Designing an antibody against ribosome-binding factor A

How does an antibody cover exposed leucine and phenylalanine side chains while also satisfying the backbone groups and charges around them? That is the problem posed by this site on ribosome-binding factor A from unclassified Candidatus Omnitrophota.

Target: MSRLERVAQQLKREISKILLSEVQDPRIGFLTVTNVKVSPDLRVAKVYYTILGDEKLRESTQEGLESATRYIRRLVAHRMKIKFIPEIRFYFDSELTRRLKVDKILDELRDETMEFDKEEDSSEQ

Starting antibody Fv: VH: EVQLVESGGGLVQPGGSLRLSCAASGFTLSDYFIHWVRQAPGKGLEWVASILSEYDVTYYADSVKGRFTISADTSKNTAYLQMNSLRAEDTAVYYCARDKTDLFEGNYLAYWGQGTLVTVSS VL: DIQMTQSPSSLSASVGDRVTITCRASQSISILLAWYQQKPGKAPKLLIYSASSLQSGVPSRFSGSRSGTDFTLTISSLQPEDFATYYCQQGFSRLPTFGQGTKVEIK

Antibody residues are marked HC (heavy chain) or LC (light chain) and numbered sequentially along each chain; unmarked residues are the target's. Initially, the heavy chain meets Arg13, Leu20, Phe30 and Thr32, while the light chain reaches Leu20, Asp54 and Leu57. Each variant is built on the template, the best design so far. All structures and binding effects are computed, and only experiments could confirm them.

1. Problem: Can a variant with HC leucine 103 to isoleucine and HC phenylalanine 104 to leucine out-bind the template? Solution: No, it is predicted to fall short. In CDR-H3, HC Leu103 rests against Leu100 and hydrogen-bonds to Thr32 through its backbone, while HC Phe104 grazes the target. The variant cannot be placed reliably, so the cause remains unclear.

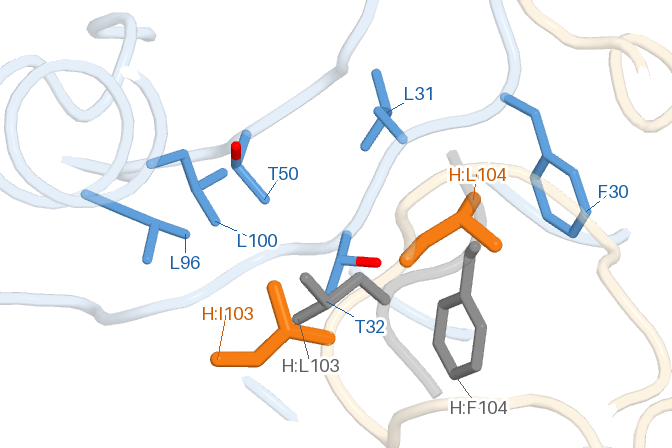
HC leucine 103 to isoleucine and phenylalanine 104 to leucine near Thr32 and Leu100, with old side chains gray, new ones orange and target residues blue. Only one of the repeated predictions is pictured each time, with dashes for its possible hydrogen bonds; the text follows the consensus of the predictions, so the two can differ.

2. Problem: Do HC phenylalanine 104 to aspartate and LC serine 30 to aspartate leave binding intact? Solution: No, they severely impair predicted binding. LC Ser30 hydrogen-bonds to Asp54, and HC Phe104 lies near Phe30. No dependable pose emerges, but carboxylates beside an acid and a nonpolar ring are plausibly costly.

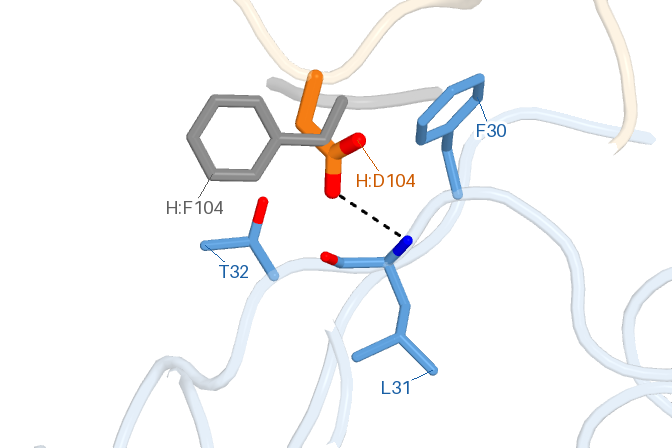
HC phenylalanine 104 to aspartate, near Phe30, Leu31 and Thr32.

3. Problem: Is HC tyrosine 108 to phenylalanine likely to make the antibody stickier? Solution: Yes, it is predicted to be stickier, and becomes the template. This CDR-H3 position, previously without steady contact, now brushes Leu52, and LC Leu32 also settles there. Removing the hydroxyl may favor nonpolar packing.

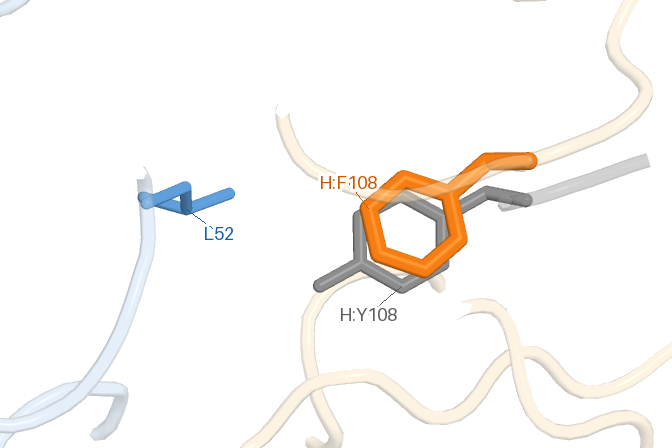
HC tyrosine 108 to phenylalanine, near Leu52.

4. Problem: Can a variant with HC glycine 106 to serine and LC arginine 94 to lysine out-bind the template? Solution: Yes, in the prediction, and both carry forward. HC Ser106 grazes Leu52 as well as Phe30. In CDR-L3, LC Lys94 retains arginine's packing and its hydrogen bonds to the Leu19 and Leu20 backbone. Such similar contacts hardly explain the gain.

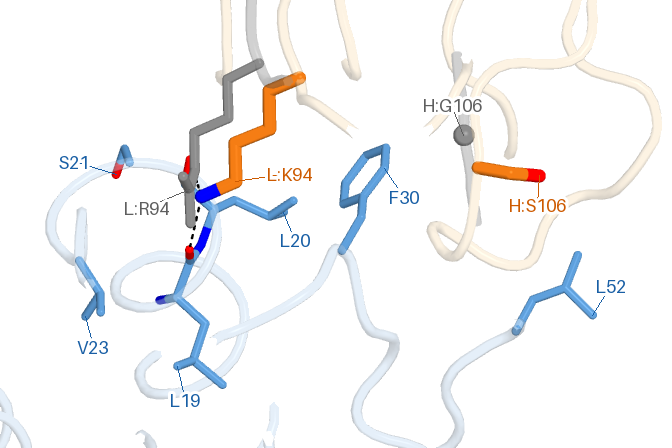
LC arginine 94 to lysine and HC glycine 106 to serine, near Leu20, Phe30 and Leu52.

5. Problem: Do HC serine 30 to aspartate and LC leucine 32 to phenylalanine leave binding intact? Solution: No, they impair modelled binding. HC position 30 has no steady contact either way. LC Phe32 spreads from Leu52 onto Gly53 and Leu57, but HC Glu105 loses its hydrogen bond to the Leu52 backbone, perhaps through crowding.

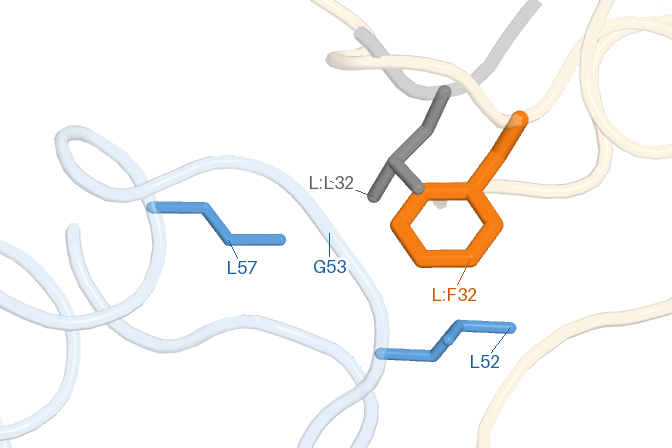
LC leucine 32 to phenylalanine, near Leu52, Gly53 and Leu57.

6. Problem: Are LC isoleucine 31 to methionine and LC serine 53 to aspartate likely to add stickiness? Solution: No, predicted binding is about unchanged, and the template stays. Methionine extends from Gly53 to Asp54, while aspartate forfeits serine's hydrogen bond to Lys104. These effects may be small or may cancel.

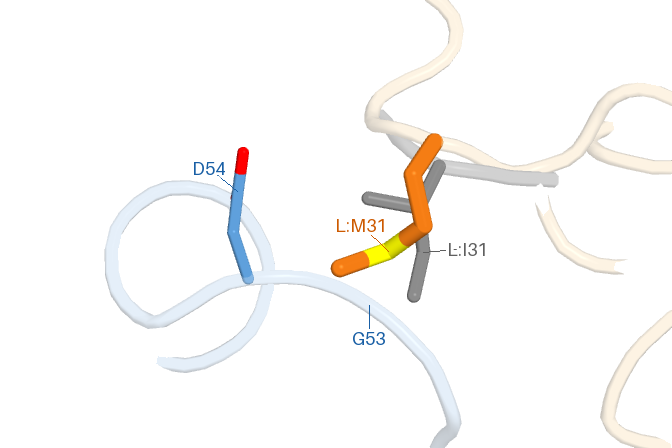
LC isoleucine 31 to methionine, near Gly53 and Asp54.

7. Problem: Can the HC phenylalanine 104 to methionine variant out-bind the template? Solution: No, it roughly ties in the computation and is set aside. Packing moves from Phe30 to Leu20 and Thr32, while backbone hydrogen bonds to Leu31 and Thr32 persist. The backbone may matter more here than the ring.

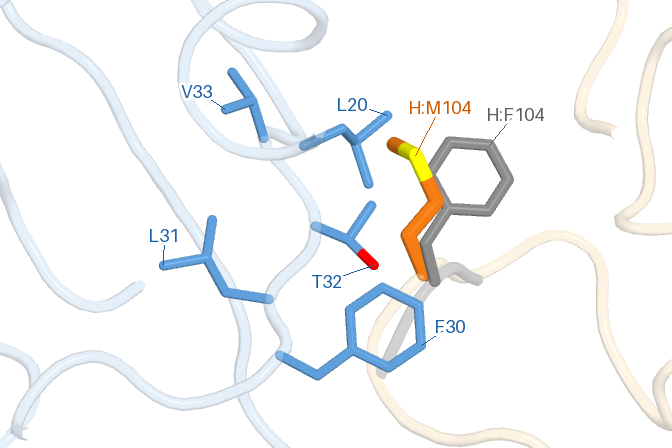
HC phenylalanine 104 to methionine, near Leu20, Phe30 and Thr32.

8. Problem: Do HC tyrosine 55 to leucine and LC tyrosine 49 to glutamate leave binding intact? Solution: Yes, predicted binding improves, and both are kept. In CDR-H2, leucine holds Arg13 and Ser16 but releases Leu20, which HC Tyr59 now lies against. The framework glutamate loses tyrosine's contacts with Lys104. CDR-H3 also trades contacts, so the benefit may come from broader resettling.

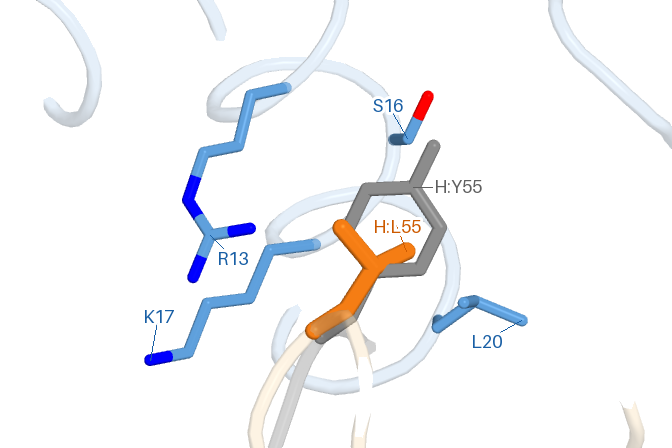
HC tyrosine 55 to leucine, near Arg13, Ser16 and Leu20.

9. Problem: Are HC phenylalanine 104 to alanine and LC isoleucine 31 to serine likely to add stickiness? Solution: No, computed binding is about the same, so the template stands. Alanine gives up packing against Leu20 and Thr32 but keeps Phe30 and the backbone hydrogen bond to Thr32; serine only skims Gly53. Neither larger side chain appears essential.

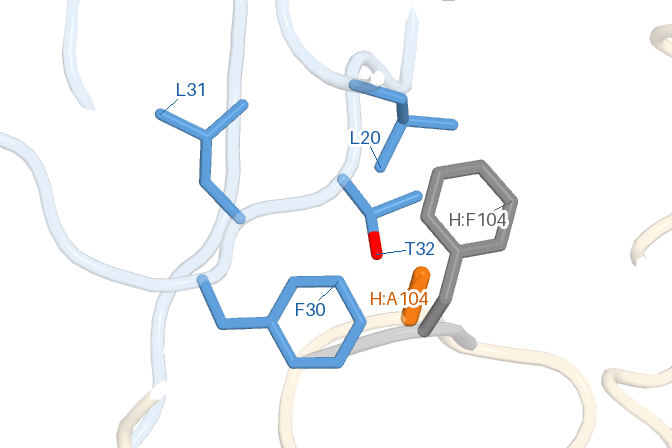
HC phenylalanine 104 to alanine, near Leu20, Phe30 and Thr32.

10. Problem: Can the LC serine 30 to valine variant out-bind the template? Solution: No, it is predicted to fall far short. This CDR-L1 serine hydrogen-bonds to both backbone and side chain of Asp54. Valine touches Gly53, Asp54 and Leu57 but makes neither bond, and the salt bridge from LC Arg66 to Asp54 disappears. The hydroxyl probably organizes this polar cluster.

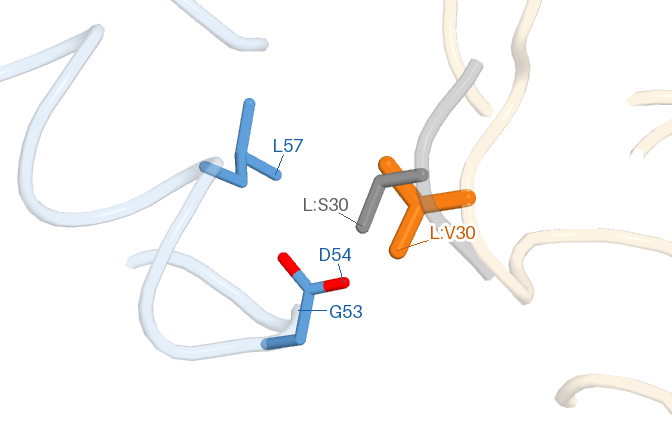
LC serine 30 to valine, near Gly53, Asp54 and Leu57.

11. Problem: Do HC serine 106 to methionine and LC phenylalanine 92 to isoleucine leave binding intact? Solution: No, they impair predicted binding. Methionine presses against Leu52, which serine merely grazes, and isoleucine preserves the Leu57 contact. These contacts do not explain the loss.

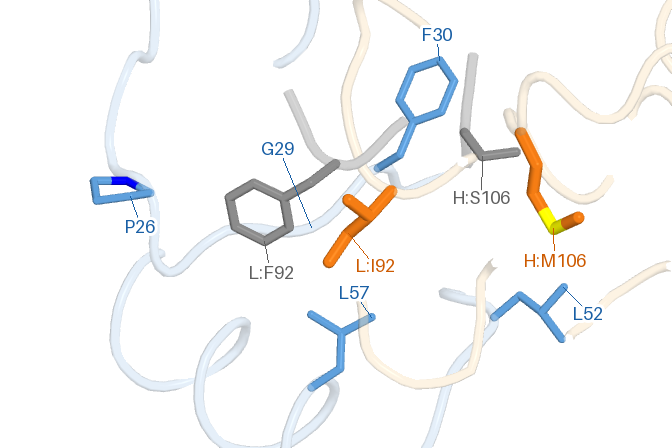
LC phenylalanine 92 to isoleucine and HC serine 106 to methionine, near Leu52 and Leu57.

12. Problem: Are HC phenylalanine 33 to methionine and HC leucine 103 to glycine likely to add stickiness? Solution: No, the variant is expected to be far less sticky. In CDR-H1, HC Phe33 covers Leu20 and Phe30, whereas HC Leu103 now only brushes Thr32. Without a trustworthy pose, lost aromatic packing and a floppier loop both remain possible causes.

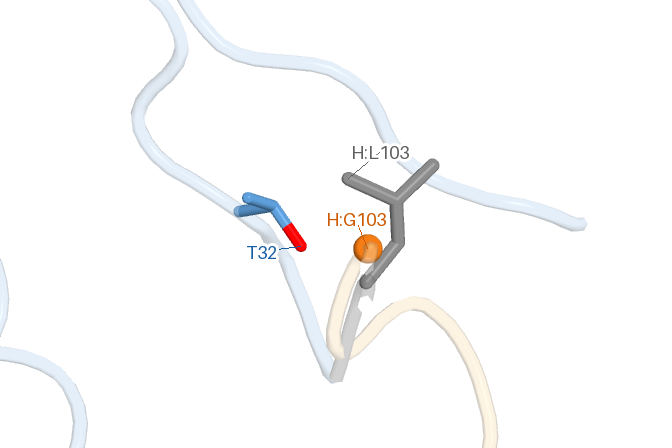
HC leucine 103 to glycine, near Thr32.

13. Problem: Can a variant with HC aspartate 99 to threonine and HC phenylalanine 104 to alanine out-bind the template? Solution: Yes, as modelled, and both carry forward. Alanine again keeps Phe30 and the hydrogen bond to Thr32, while HC position 99 has no steady contact before or after. The tie in variant 9 hints that threonine helps indirectly, but no variant isolates it.

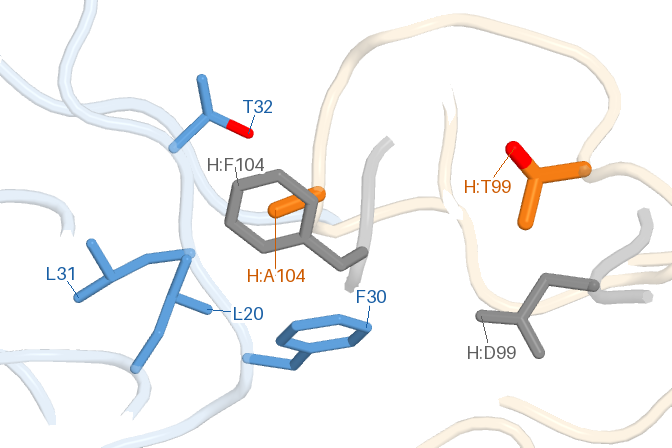
HC phenylalanine 104 to alanine and aspartate 99 to threonine, with Phe30 and Thr32.

14. Problem: Do HC phenylalanine 33 to isoleucine and HC asparagine 107 to glycine leave binding intact? Solution: No, predicted binding drops sharply. Isoleucine retains Phe30 but loses Leu20, and glycine scarcely reaches Phe30, where asparagine sits snugly. Together they probably leave this hydrophobic patch poorly covered.

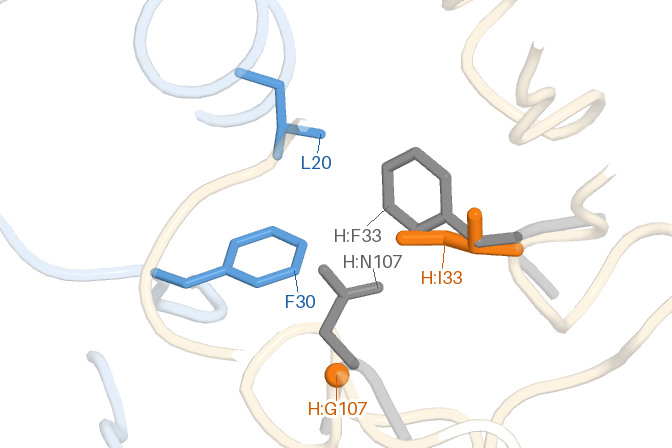
HC phenylalanine 33 to isoleucine and asparagine 107 to glycine, near Leu20 and Phe30.

15. Problem: Are HC tyrosine 59 to phenylalanine and LC serine 30 to glycine likely to add stickiness? Solution: No, the variant is computed to be much less sticky. Each substitution removes a hydroxyl, erasing hydrogen bonds to the Leu20 backbone and to Asp54, respectively. New packing by LC Leu32 and LC Phe92 apparently cannot compensate.

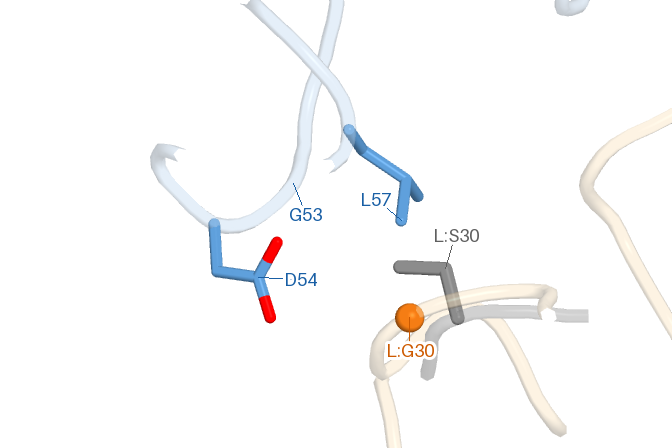
LC serine 30 to glycine, near Asp54 and Leu57.

16. Problem: Can a variant with HC tyrosine 59 to leucine and LC phenylalanine 92 to arginine out-bind the template? Solution: No, it falls short in the prediction. Arginine keeps Leu57 and adds hydrogen bonds to the backbone of Pro26, Ile28 and Phe30. However, leucine loses tyrosine's bond and most of its packing at Leu20, and LC Lys94 releases Leu19. Those losses may outweigh the gains.

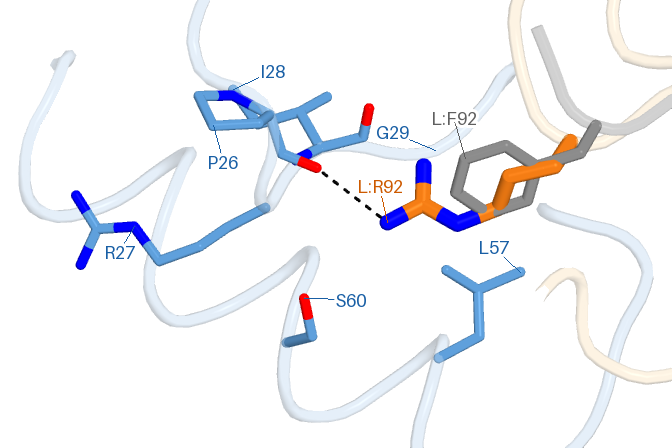
LC phenylalanine 92 to arginine, near Pro26, Ile28 and Leu57.

17. Problem: Does HC glutamate 105 to tyrosine leave binding intact? Solution: Yes, it improves predicted binding and is kept. Glutamate lies against Ile51 and Leu52; tyrosine instead covers Leu20, Phe30 and Thr32, losing the side-chain hydrogen bond to Thr32 but keeping the backbone one. The pose shifts, moving HC Ala104 from Phe30 and Thr32 to Leu52. The ring plausibly helps by burying more of the hydrophobic patch.

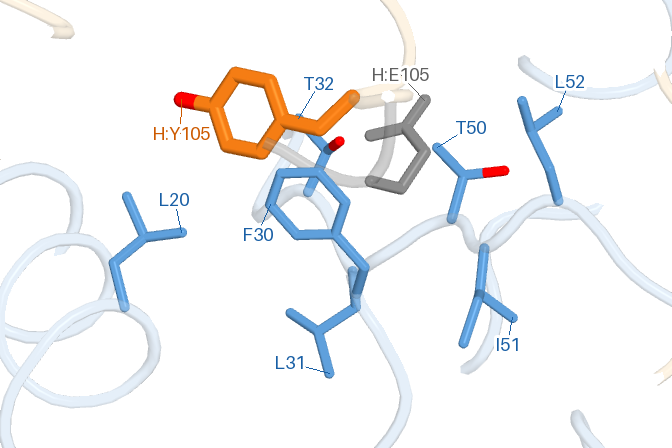
HC glutamate 105 to tyrosine, near Leu20, Phe30, Thr32 and Leu52.

Variant 17 is the best overall, with a confidently modelled interface and far better predicted binding than the start. It carries HC Leu55, Thr99, Ala104, Tyr105, Ser106 and Phe108, plus LC Glu49 and Lys94.

Final design: VH: EVQLVESGGGLVQPGGSLRLSCAASGFTLSDYFIHWVRQAPGKGLEWVASILSELDVTYYADSVKGRFTISADTSKNTAYLQMNSLRAEDTAVYYCARTKTDLAYSNFLAYWGQGTLVTVSS VL: DIQMTQSPSSLSASVGDRVTITCRASQSISILLAWYQQKPGKAPKLLIESASSLQSGVPSRFSGSRSGTDFTLTISSLQPEDFATYYCQQGFSKLPTFGQGTKVEIK

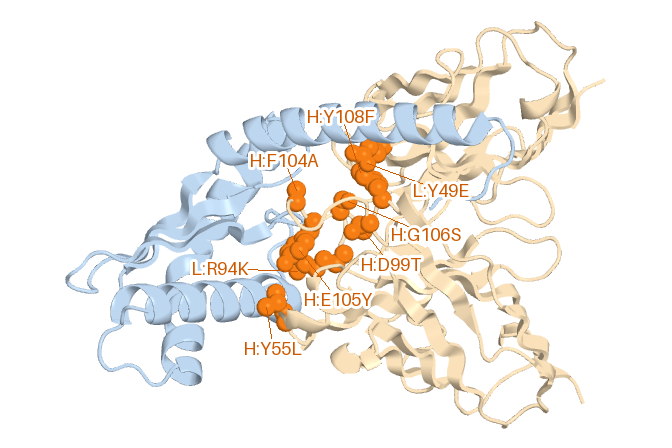
The final complex, with the target pale blue, the antibody pale orange and substituted side chains as orange spheres.

What, then, does this target want? The predictions favor aromatic cover over Leu20 and Phe30 from HC Phe33 and HC Tyr105, supported by HC Val57 and HC Asn107. Around that patch they favor polar anchors: most clearly LC Ser30 at Asp54, beside LC Arg66, and also HC Tyr59 and a basic residue at LC position 94 bonding to the Leu20 backbone. The favored design also keeps HC Asp56 paired with Arg13, LC Phe92 against Leu57 and the CDR-H3 backbone bonded to Thr32, while HC position 104 can be small.

The predictions argue against removing the anchoring hydroxyls. Paired substitutions suggest, less directly, avoiding an acid beside Asp54, thinner cover over Leu20 and Phe30, and extra bulk against Leu52. Added contacts alone do not ensure better predicted binding.